# A nanobody against ribosomal RNA large subunit methyltransferase E

The starting design is a nanobody set against a patch of helix, strand and loop on ribosomal RNA large subunit methyltransferase E from the TACK group. Nothing here has been made or tested: all structures and effects on binding are computed.

Target: MPAKRQVLGDFYYREAKKRGFRSRSALKLLELARRFQIFREGDCVLDLGAAPGGWLQVARDFVGPAGRVIGVDLSEIEPLPFDNVYLVKGDVFDPSVNRKIMEIAGGPVDVVLSDLAPKFSGIHDLDHARQVELARAALKLAGTMIRPGGRMVLKLIMGSEFDKFLGEVRRMFQSVRLYKPKASRESSSEIYLVCKGLRCLSNQKP

Starting nanobody: EVQLVESGGGVVQPGGSLRLSCVASRILSPDAIMAWYRQTPGNQRDWLATIMPGNSTSYADSVKGRFTVSRDNAKNTVYLQMNSLRPEDTALYYCRDLQRQYWGQGTLVTVSS

The predicted pose of the binder on its target:
């Protein structure tokens, strides 16, 4: 008999492949989307750090042909066979890349997805600090791009800066839920923030 | 309204062990994410350990290998097993429900010879 944890890991990997998803992480987003109703048909979705494209596939499935899905990554993403999925190569934190994204979107987006992560060193406190720094940058960018009432999904790991960061997120969004997807590896310390109801600019003052 | 009650603190010699308990006043959600923190005088509360649904755990580097978080859903209780205690582990220890932002009152651990 194979070890139970190894069989579980193989299951999610094979399940992603059976569905034609480019990555195991697609199953994480599928789970989040079903549980928290992140997407609506016709939504405009921006995926930060989208390569290889598994989250783009999931988002496209939910928003349908009337929606728009935009992936941005430093790496080249192989095209998907849909005319409403757009791929931008570049650093999303670069203003020129950001401007191109907004031109493609034609206005504010409904949902921002961020599965961004640093290269983990294995030193938990350092990895947490780097993850929070990246998450904060993504949050700040998303705040300029998401329409009022819009949504965000954001990866974190637990650590000493979590509470301060959660406070920052809650000042921007009306609802913030924490969740660990079942499709995540058992040994993974990742959690996701599912954020809904981006506040109006006038309500963002202290 | 959920109340969290920590217990099991006390005085222990360096190298000793203690087991802290955190009992919730209401049944915790199956999806609850529970954490342990500690606070020394004059400092902010420091995160120590988290236990997630499915019993996935994570630890601050300062306690990894010495502390173990666990839970018993039937007893509505979260535990922190603390081994190889050091004087710098002296603190007020708190249990927390991360999703509902509830804190316990804390239980004091003193490690001294």
């Amino acid at each position: 008999m194979p070890a139970k944890r190894q069989v579980l890991g193989d299951f999610y990997y094979r399940e992603a492949k059976k569905r034609g998803f480019r990555s195991r992480s697609a199953l994480k987003l599928l789970e989040l989307a079903r549980r928290f109703q992140i997407f609506r048909e016709g939504d405009c979705v921006l995926d930060l750090g989208a390569a290889p494209g598994g989250w783009l596939q999931v988002a496209r499935d939910f928003v349908g042909p009337a929606g728009r899905v935009i992936g941005v990554d430093l790496s080249e993403i192989e095209p998907l066979p849909f005319d409403n999925v757009y791929l931008v190569k570049g650093d999303v934190f670069d203003p020129s890349v950001n401007r191109k994204i907004m031109e493609i979107a034609g206005g504010p987006v409904d949902v921002v997805l961020s599965d961004l992560a640093p290269k983990f060193s294995g030193i938990h406190d350092l990895d947490h600090a780097r993850q929070v720094e990246l998450a904060r940058a993504a949050l700040k960018l998303a705040g300029t791009m998401i329409r009022p009432g819009g949504r965000m999904v954001l990866k974190l790991i637990m650590g000493s800066e979590f509470d301060k960061f959660l406070g920052e997120v809650r000042r921007m969004f009306q609802s913030v839920r924490l969740y660990k997807p079942k499709a995540s590896r058992e040994s993974s310390s990742e959690i996701y923030l599912v954020c809904k109801g981006l506040r109006c600019l006038s309500n963002q003052k202290p | 309204e959920v109340q969290l009650v920590e217990s099991g603190g006390g005085v222990v010699q360096p190298g000793g062990s203690l087991r802290l308990s955190c009992v919730a006043s209401r049944i915790l959600s199956p999806d609850a994410i529970m954490a342990w923190y500690r606070q020394t005088p004059g400092n902010q509360r420091d995160w120590l350990a988290t236990i997630m649904p499915g019993n996935s755990t994570s630890y601050a580097d300062s306690v990894k290998g010495r502390f173990t978080v666990s839970r018993d859903n039937a007893k509505n209780t979260v535990y922190l097993q603390m081994n190889s205690l050091r004087p710098e582990d002296t603190a007020l220890y708190y249990c927390r429900d991360l999703q509902r932002q509830y804190w316990g009152q804390g239980t004091l651990v003193t490690v001294s010879s």

Residues are numbered sequentially along each chain, without an antibody numbering scheme.

The binder's Trp47, Thr50 and Leu98 gather around target Met158. Salt bridges join binder Asp31 to target Arg35 and binder Arg96 to target Asp163. From CDR3, Gln99 hydrogen-bonds to the backbone of target Leu178, and Gln101 rests on target Arg170. From CDR2, Met52 lies against target Lys180 and Ile191.

## Design 1: T50S

Binder Thr50, in CDR2, packs against target Met158. With serine there, predicted affinity is about the same, and the starting design is kept. Ser50 only grazes the methionine, suggesting that threonine's methyl group contributes little.

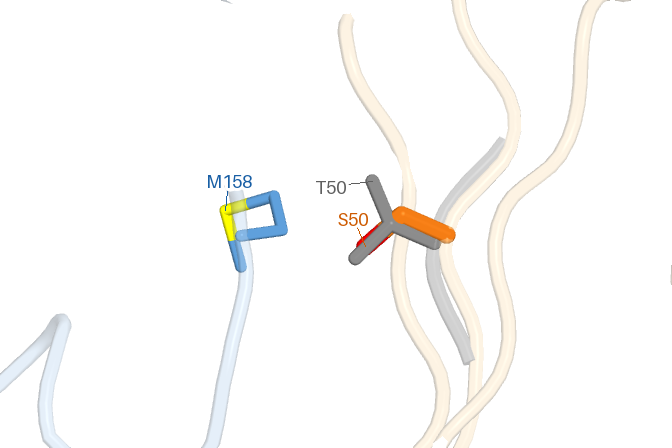
T50S beside target Met158, with the old side chain gray, the new one orange and target residues blue. Dashes in these pictures mark polar contacts in a single prediction; some don't hold up in repeat predictions, and the text doesn't count them.

## Design 2: T50W

The same threonine on target Met158 now becomes tryptophan. Predicted affinity decreases sharply, and the change is dropped. The model cannot place this binder with confidence, probably because the large ring has too little room.

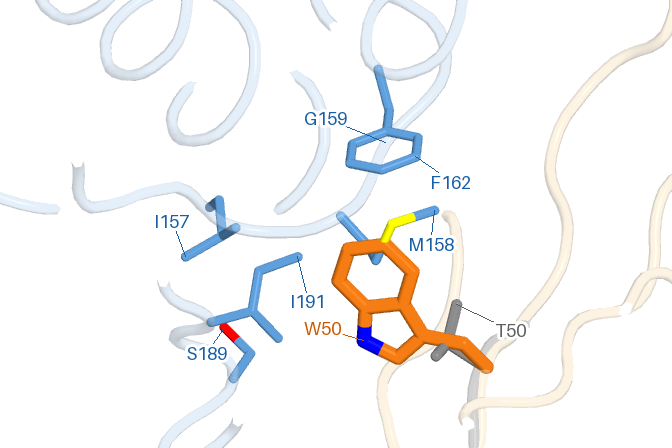
T50W laid onto the earlier design's pose, among target Ile157, Met158, Gly159, Phe162, Ser189 and Ile191.

## Design 3: L98F

In CDR3, L98F replaces a leucine that touches target Met158 and Leu178. Predicted affinity decreases, so leucine stays. The ring keeps those contacts and reaches target Phe162 and Asp163, but binder Tyr37 loses its hydrogen bond to Asp163. A greasy ring may be a poor substitute beside that charged group.

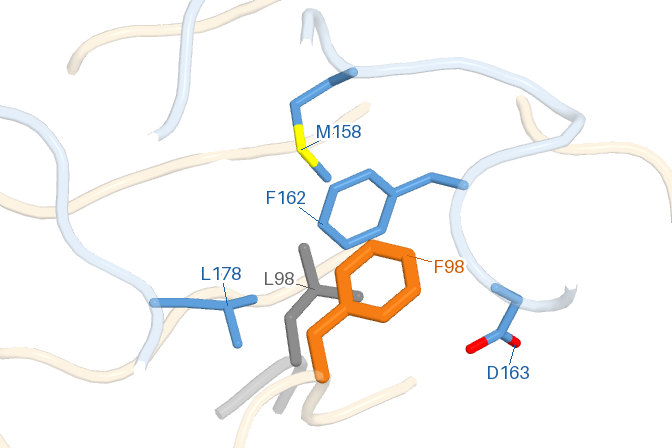
L98F with target Met158, Phe162, Asp163 and Leu178.

## Design 4: S58A

Binder Ser58, in CDR2, brushes target His124, Met158 and Ser189. Changing it to alanine increases predicted affinity, making this the best design so far. Ala58 touches the same residues just as lightly, while binder Leu98 gains contact with target Phe162. Removing a hydroxyl with no good partner may help, though the contacts do not settle the cause.

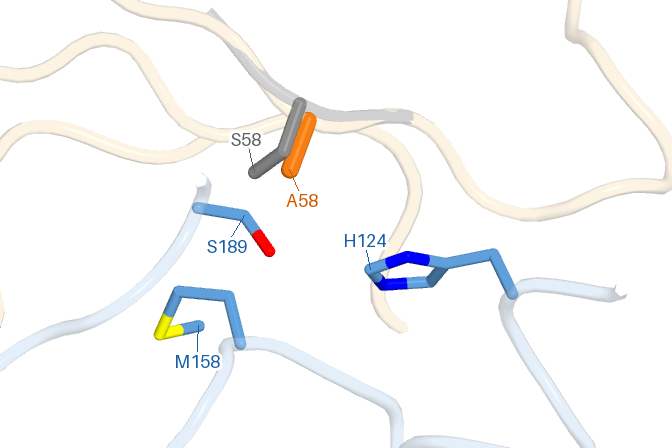
S58A near target His124, Met158 and Ser189.

## Design 5: T50I and L98F

Binder Thr50 and Leu98 both lie on target Met158, with Leu98 also on Phe162. Changing them together brings a large decrease in predicted affinity, and neither change is kept. Both contacts with Met158 survive and Phe98 adds target Leu178, but binder Asp31 leaves target Tyr179. Two larger side chains may crowd the methionine; their separate shares are unknown.

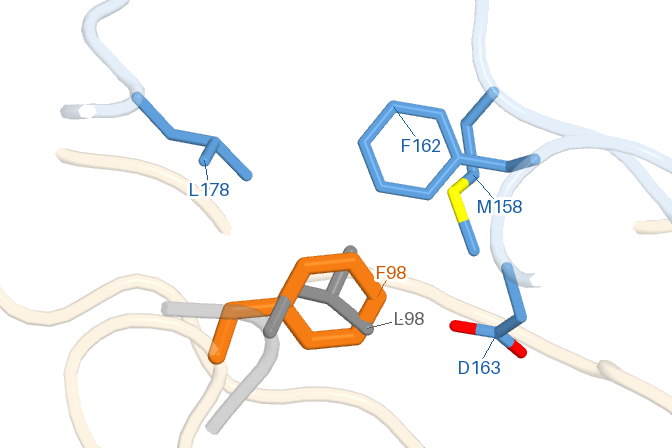
L98F, one of the two changes, with target Met158, Phe162, Asp163 and Leu178.

## Design 6: G54S

Gly54, in the binder's CDR2, makes only glancing contact with target Glu186. Predicted affinity decreases steeply with serine, so glycine remains. No reliable binding pose emerges. Glycine may allow a favorable backbone turn, but the contacts offer no explanation.

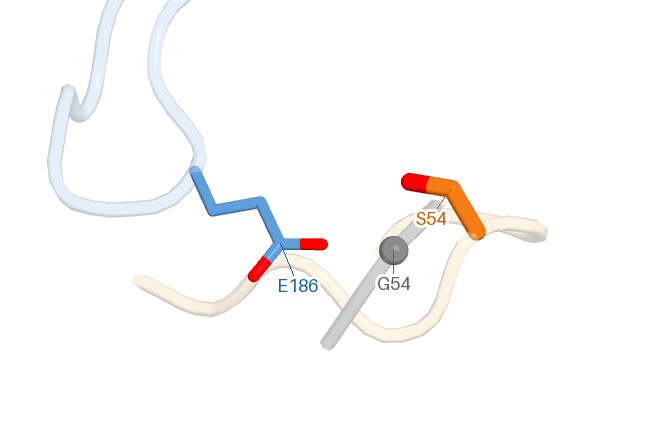
G54S near target Glu186.

## Design 7: L98Y

Binder Leu98, resting on target Met158 and Phe162, becomes tyrosine. Predicted affinity increases, and this is now the best design so far. Tyr98 packs against target Phe162, Asp163, Leu166 and Leu178, and its backbone hydrogen-bonds to target Arg170. Binder Met52 and Ala58 close in on Met158.

Binder Tyr37 loses its bond to Asp163 here too, so that loss alone cannot explain the phenylalanine result. Tyrosine's hydroxyl may better suit this partly polar surface.

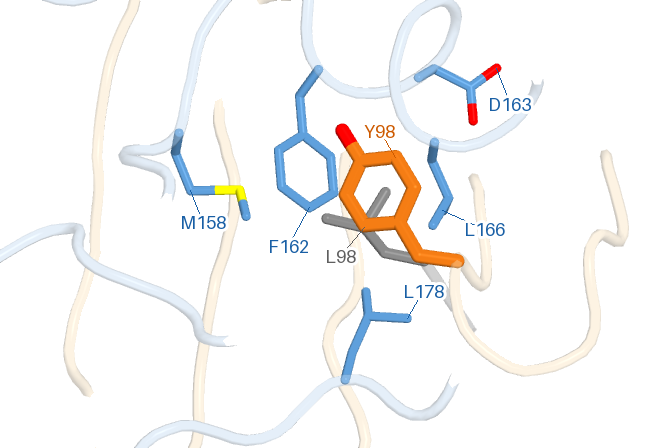
L98Y with target Met158, Phe162, Asp163, Leu166 and Leu178.

## Design 8: Y98L and Q99R

Y98L removes the ring lying along the target's Phe162 helix. Q99R replaces a glutamine that touches target Arg177 and hydrogen-bonds to Arg170 and the backbone of Val176 and Leu178. Together they decrease predicted affinity, and both are discarded.

Leu98 packs only on target Met158. Arg99 keeps the bond to Leu178, loses the others and brings positive charge near target Arg35. Lost packing and repulsion could both contribute.

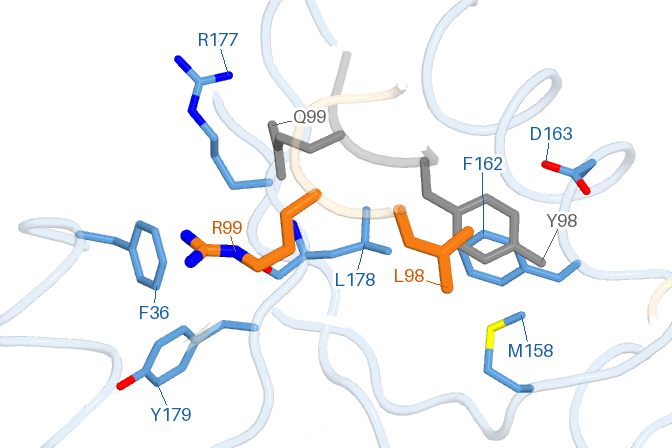
Y98L and Q99R with target Phe36, Met158, Phe162, Asp163, Arg177, Leu178 and Tyr179.

## Design 9: R96S

Binder Arg96, in CDR3, forms the salt bridge to target Asp163. Serine decreases predicted affinity, so arginine is retained. Short and uncharged, Ser96 makes no lasting contact with the target, and binder Gln99 loses its bond to target Val176. The missing charge pair is the likeliest cause.

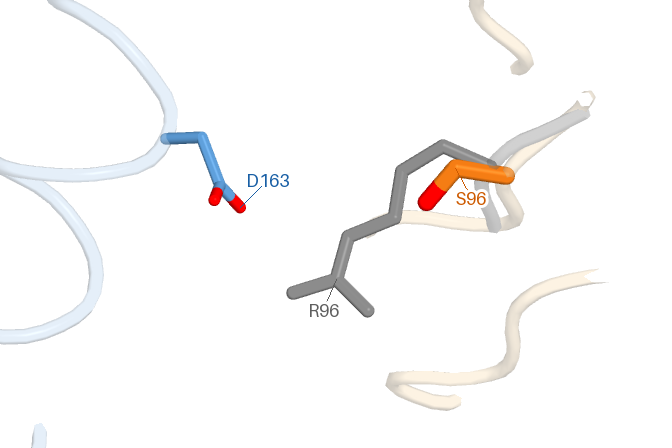
R96S beside target Asp163.

## Design 10: P53I

P53I changes a CDR2 proline that only skims target Lys180. The result is a decrease in predicted affinity, and proline stays. Ile53 does pack against the lysine, so extra contact is no guarantee of improvement. Its branched bulk may sit awkwardly in this loop.

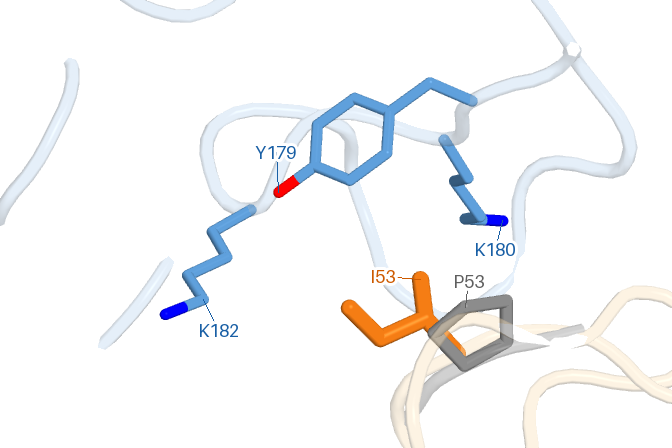
P53I near target Tyr179, Lys180 and Lys182.

## Design 11: Y98W

Tryptophan replaces binder Tyr98, which spans target Phe162, Asp163, Leu166 and Leu178. Predicted affinity decreases greatly, and tyrosine is kept. Trp98 touches target Met158, Phe162 and Leu178 but gives up Asp163, Leu166 and the backbone bond to Arg170. The wider ring apparently cannot settle where tyrosine does.

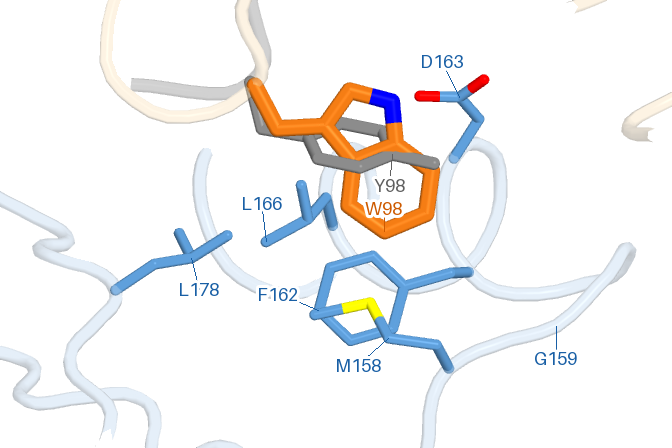
Y98W with target Met158, Gly159, Phe162, Asp163, Leu166 and Leu178.

## Design 12: I33V and Q101W

Binder Ile33, in CDR1, touches target Met158, Leu178 and Ile191, while Gln101, in CDR3, rests on target Arg170. With both changed, predicted affinity increases, giving a new best design so far.

Val33 keeps only Leu178. Trp101 spreads over target Asp163, Leu166, Gly167 and Arg170, although the backbones of binder Tyr98 and Gln99 lose their bonds to Arg170. Glycine leaves a flat spot on a helix that could suit a broad ring, but neither change is tried alone, so the gain belongs to the pair.

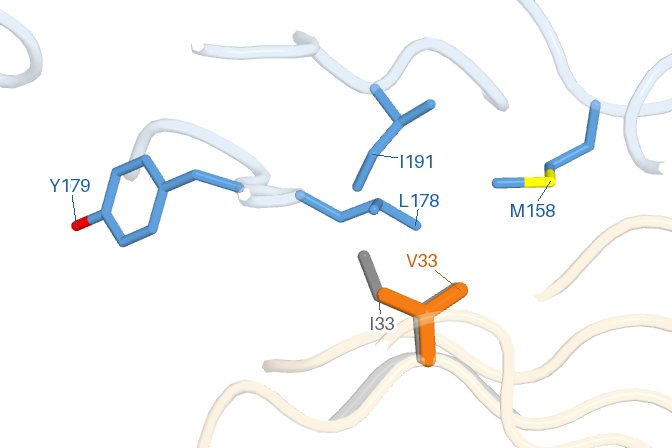
I33V, one of the two changes, with target Met158, Leu178, Tyr179 and Ile191.

## Design 13: P53S

Binder Pro53, lightly touching target Lys180, now becomes serine. Predicted affinity hardly moves, and the change is not adopted. Ser53 is equally peripheral. Set beside the isoleucine result, this suggests that small size matters more here than proline's rigidity.

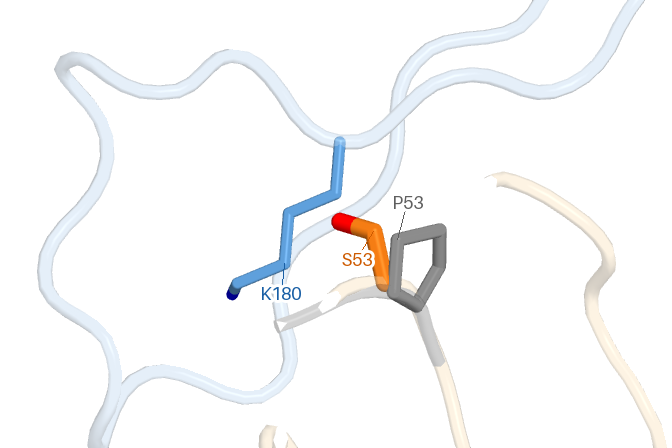
P53S near target Lys180.

## Design 14: V33A

V33A shortens the binder side chain that packs on target Leu178. A large decrease in predicted affinity follows, so valine remains. Ala33 scarcely reaches target Leu178 and Ile191, and binder Asp31 trades its packing on target Tyr179 for a salt bridge to Arg177. Alanine probably leaves a hydrophobic gap that the new bridge cannot offset.

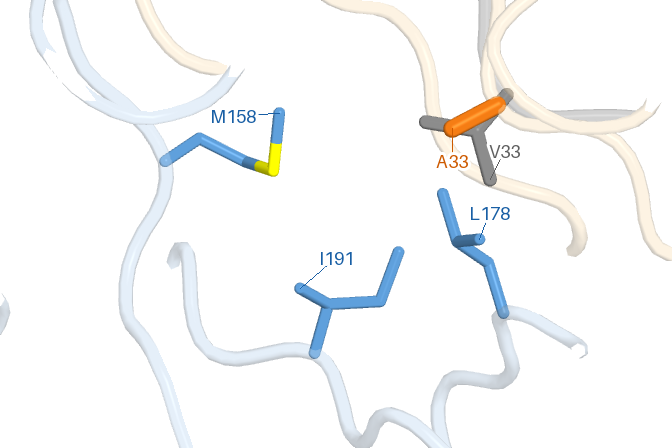
V33A with target Met158, Leu178 and Ile191.

## Design 15: D31E

In CDR1, binder Asp31 pairs with target Arg35 and lies against Tyr179. Glutamate leaves predicted affinity essentially unchanged, and aspartate is kept. Glu31 makes the same contacts, so the site seems to accept either length of acidic side chain.

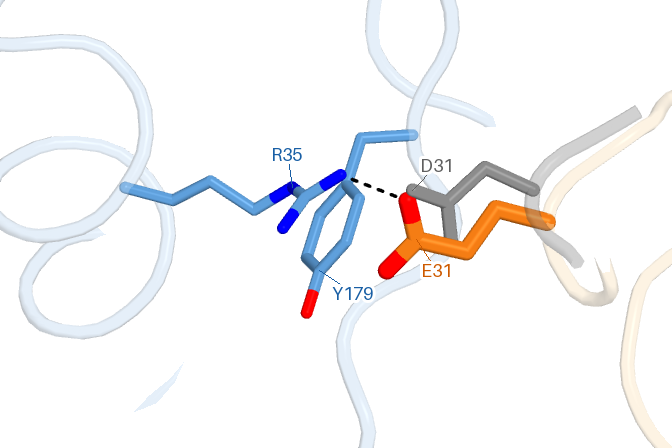
D31E with target Arg35 and Tyr179.

## Design 16: D31F and G54L

D31F replaces that acidic partner of target Arg35, and G54L replaces the glycine skimming target Glu186. Predicted affinity decreases, and the pair is set aside. Phe31 packs on target Arg35 and Tyr179 without a salt bridge, while Leu54 reaches target Lys182. The lost charge or an altered loop could be responsible. This binder can still be placed, so a side chain at position 54 does not always prevent docking in the model.

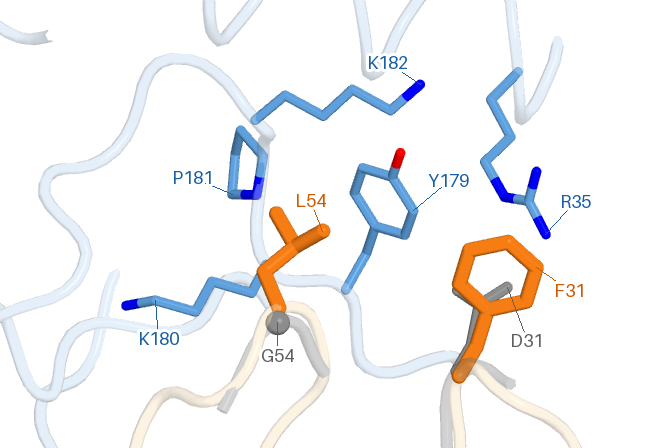
D31F and G54L with target Arg35, Tyr179, Lys180, Pro181 and Lys182.

## What this target wants from a binder

The best design overall is design 12, carrying I33V, S58A, L98Y and Q101W. Its predicted affinity is far higher than the starting design's, and its interface is modelled with confidence.

Final nanobody: EVQLVESGGGVVQPGGSLRLSCVASRILSPDAVMAWYRQTPGNQRDWLATIMPGNSTAYADSVKGRFTVSRDNAKNTVYLQMNSLRPEDTALYYCRDYQRWYWGQGTLVTVSS

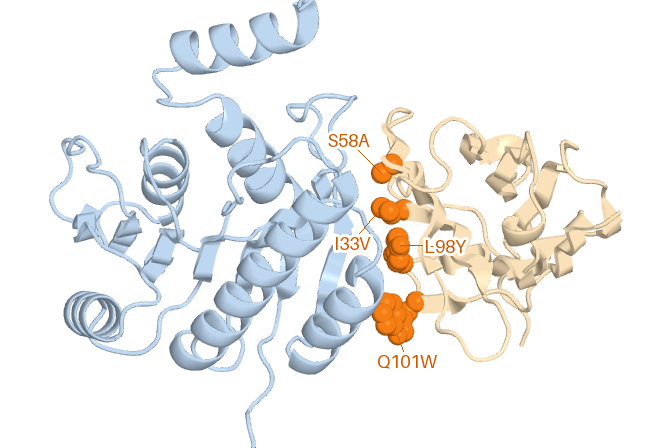
The final complex, with the target pale blue, the binder pale orange and side chains that differ from the start as orange spheres.

The predictions favor a CDR3 that covers the target helix from Phe162 to Arg170. Binder position 98 does best with tyrosine, and position 96 with arginine facing target Asp163. Gln99 supplies hydrogen bonds to the neighboring target strand. Trp101 extends the coverage, though its support comes only from the pairing with Val33.

In CDR1, the predictions favor a medium hydrophobic side chain at position 33, against target Leu178, and either acid at 31, facing target Arg35. Around target Met158, binder Trp47 and Met52 provide packing, while position 50 suits threonine or serine and 58 prefers alanine to serine. The CDR2 loop fares best with proline or serine at 53 and glycine at 54.

The predictions argue against bulk at binder positions 50 and 53, phenylalanine or tryptophan at 98, alanine at 33 and loss of the charge at 96. More tentatively, they discourage positive charge near target Arg35.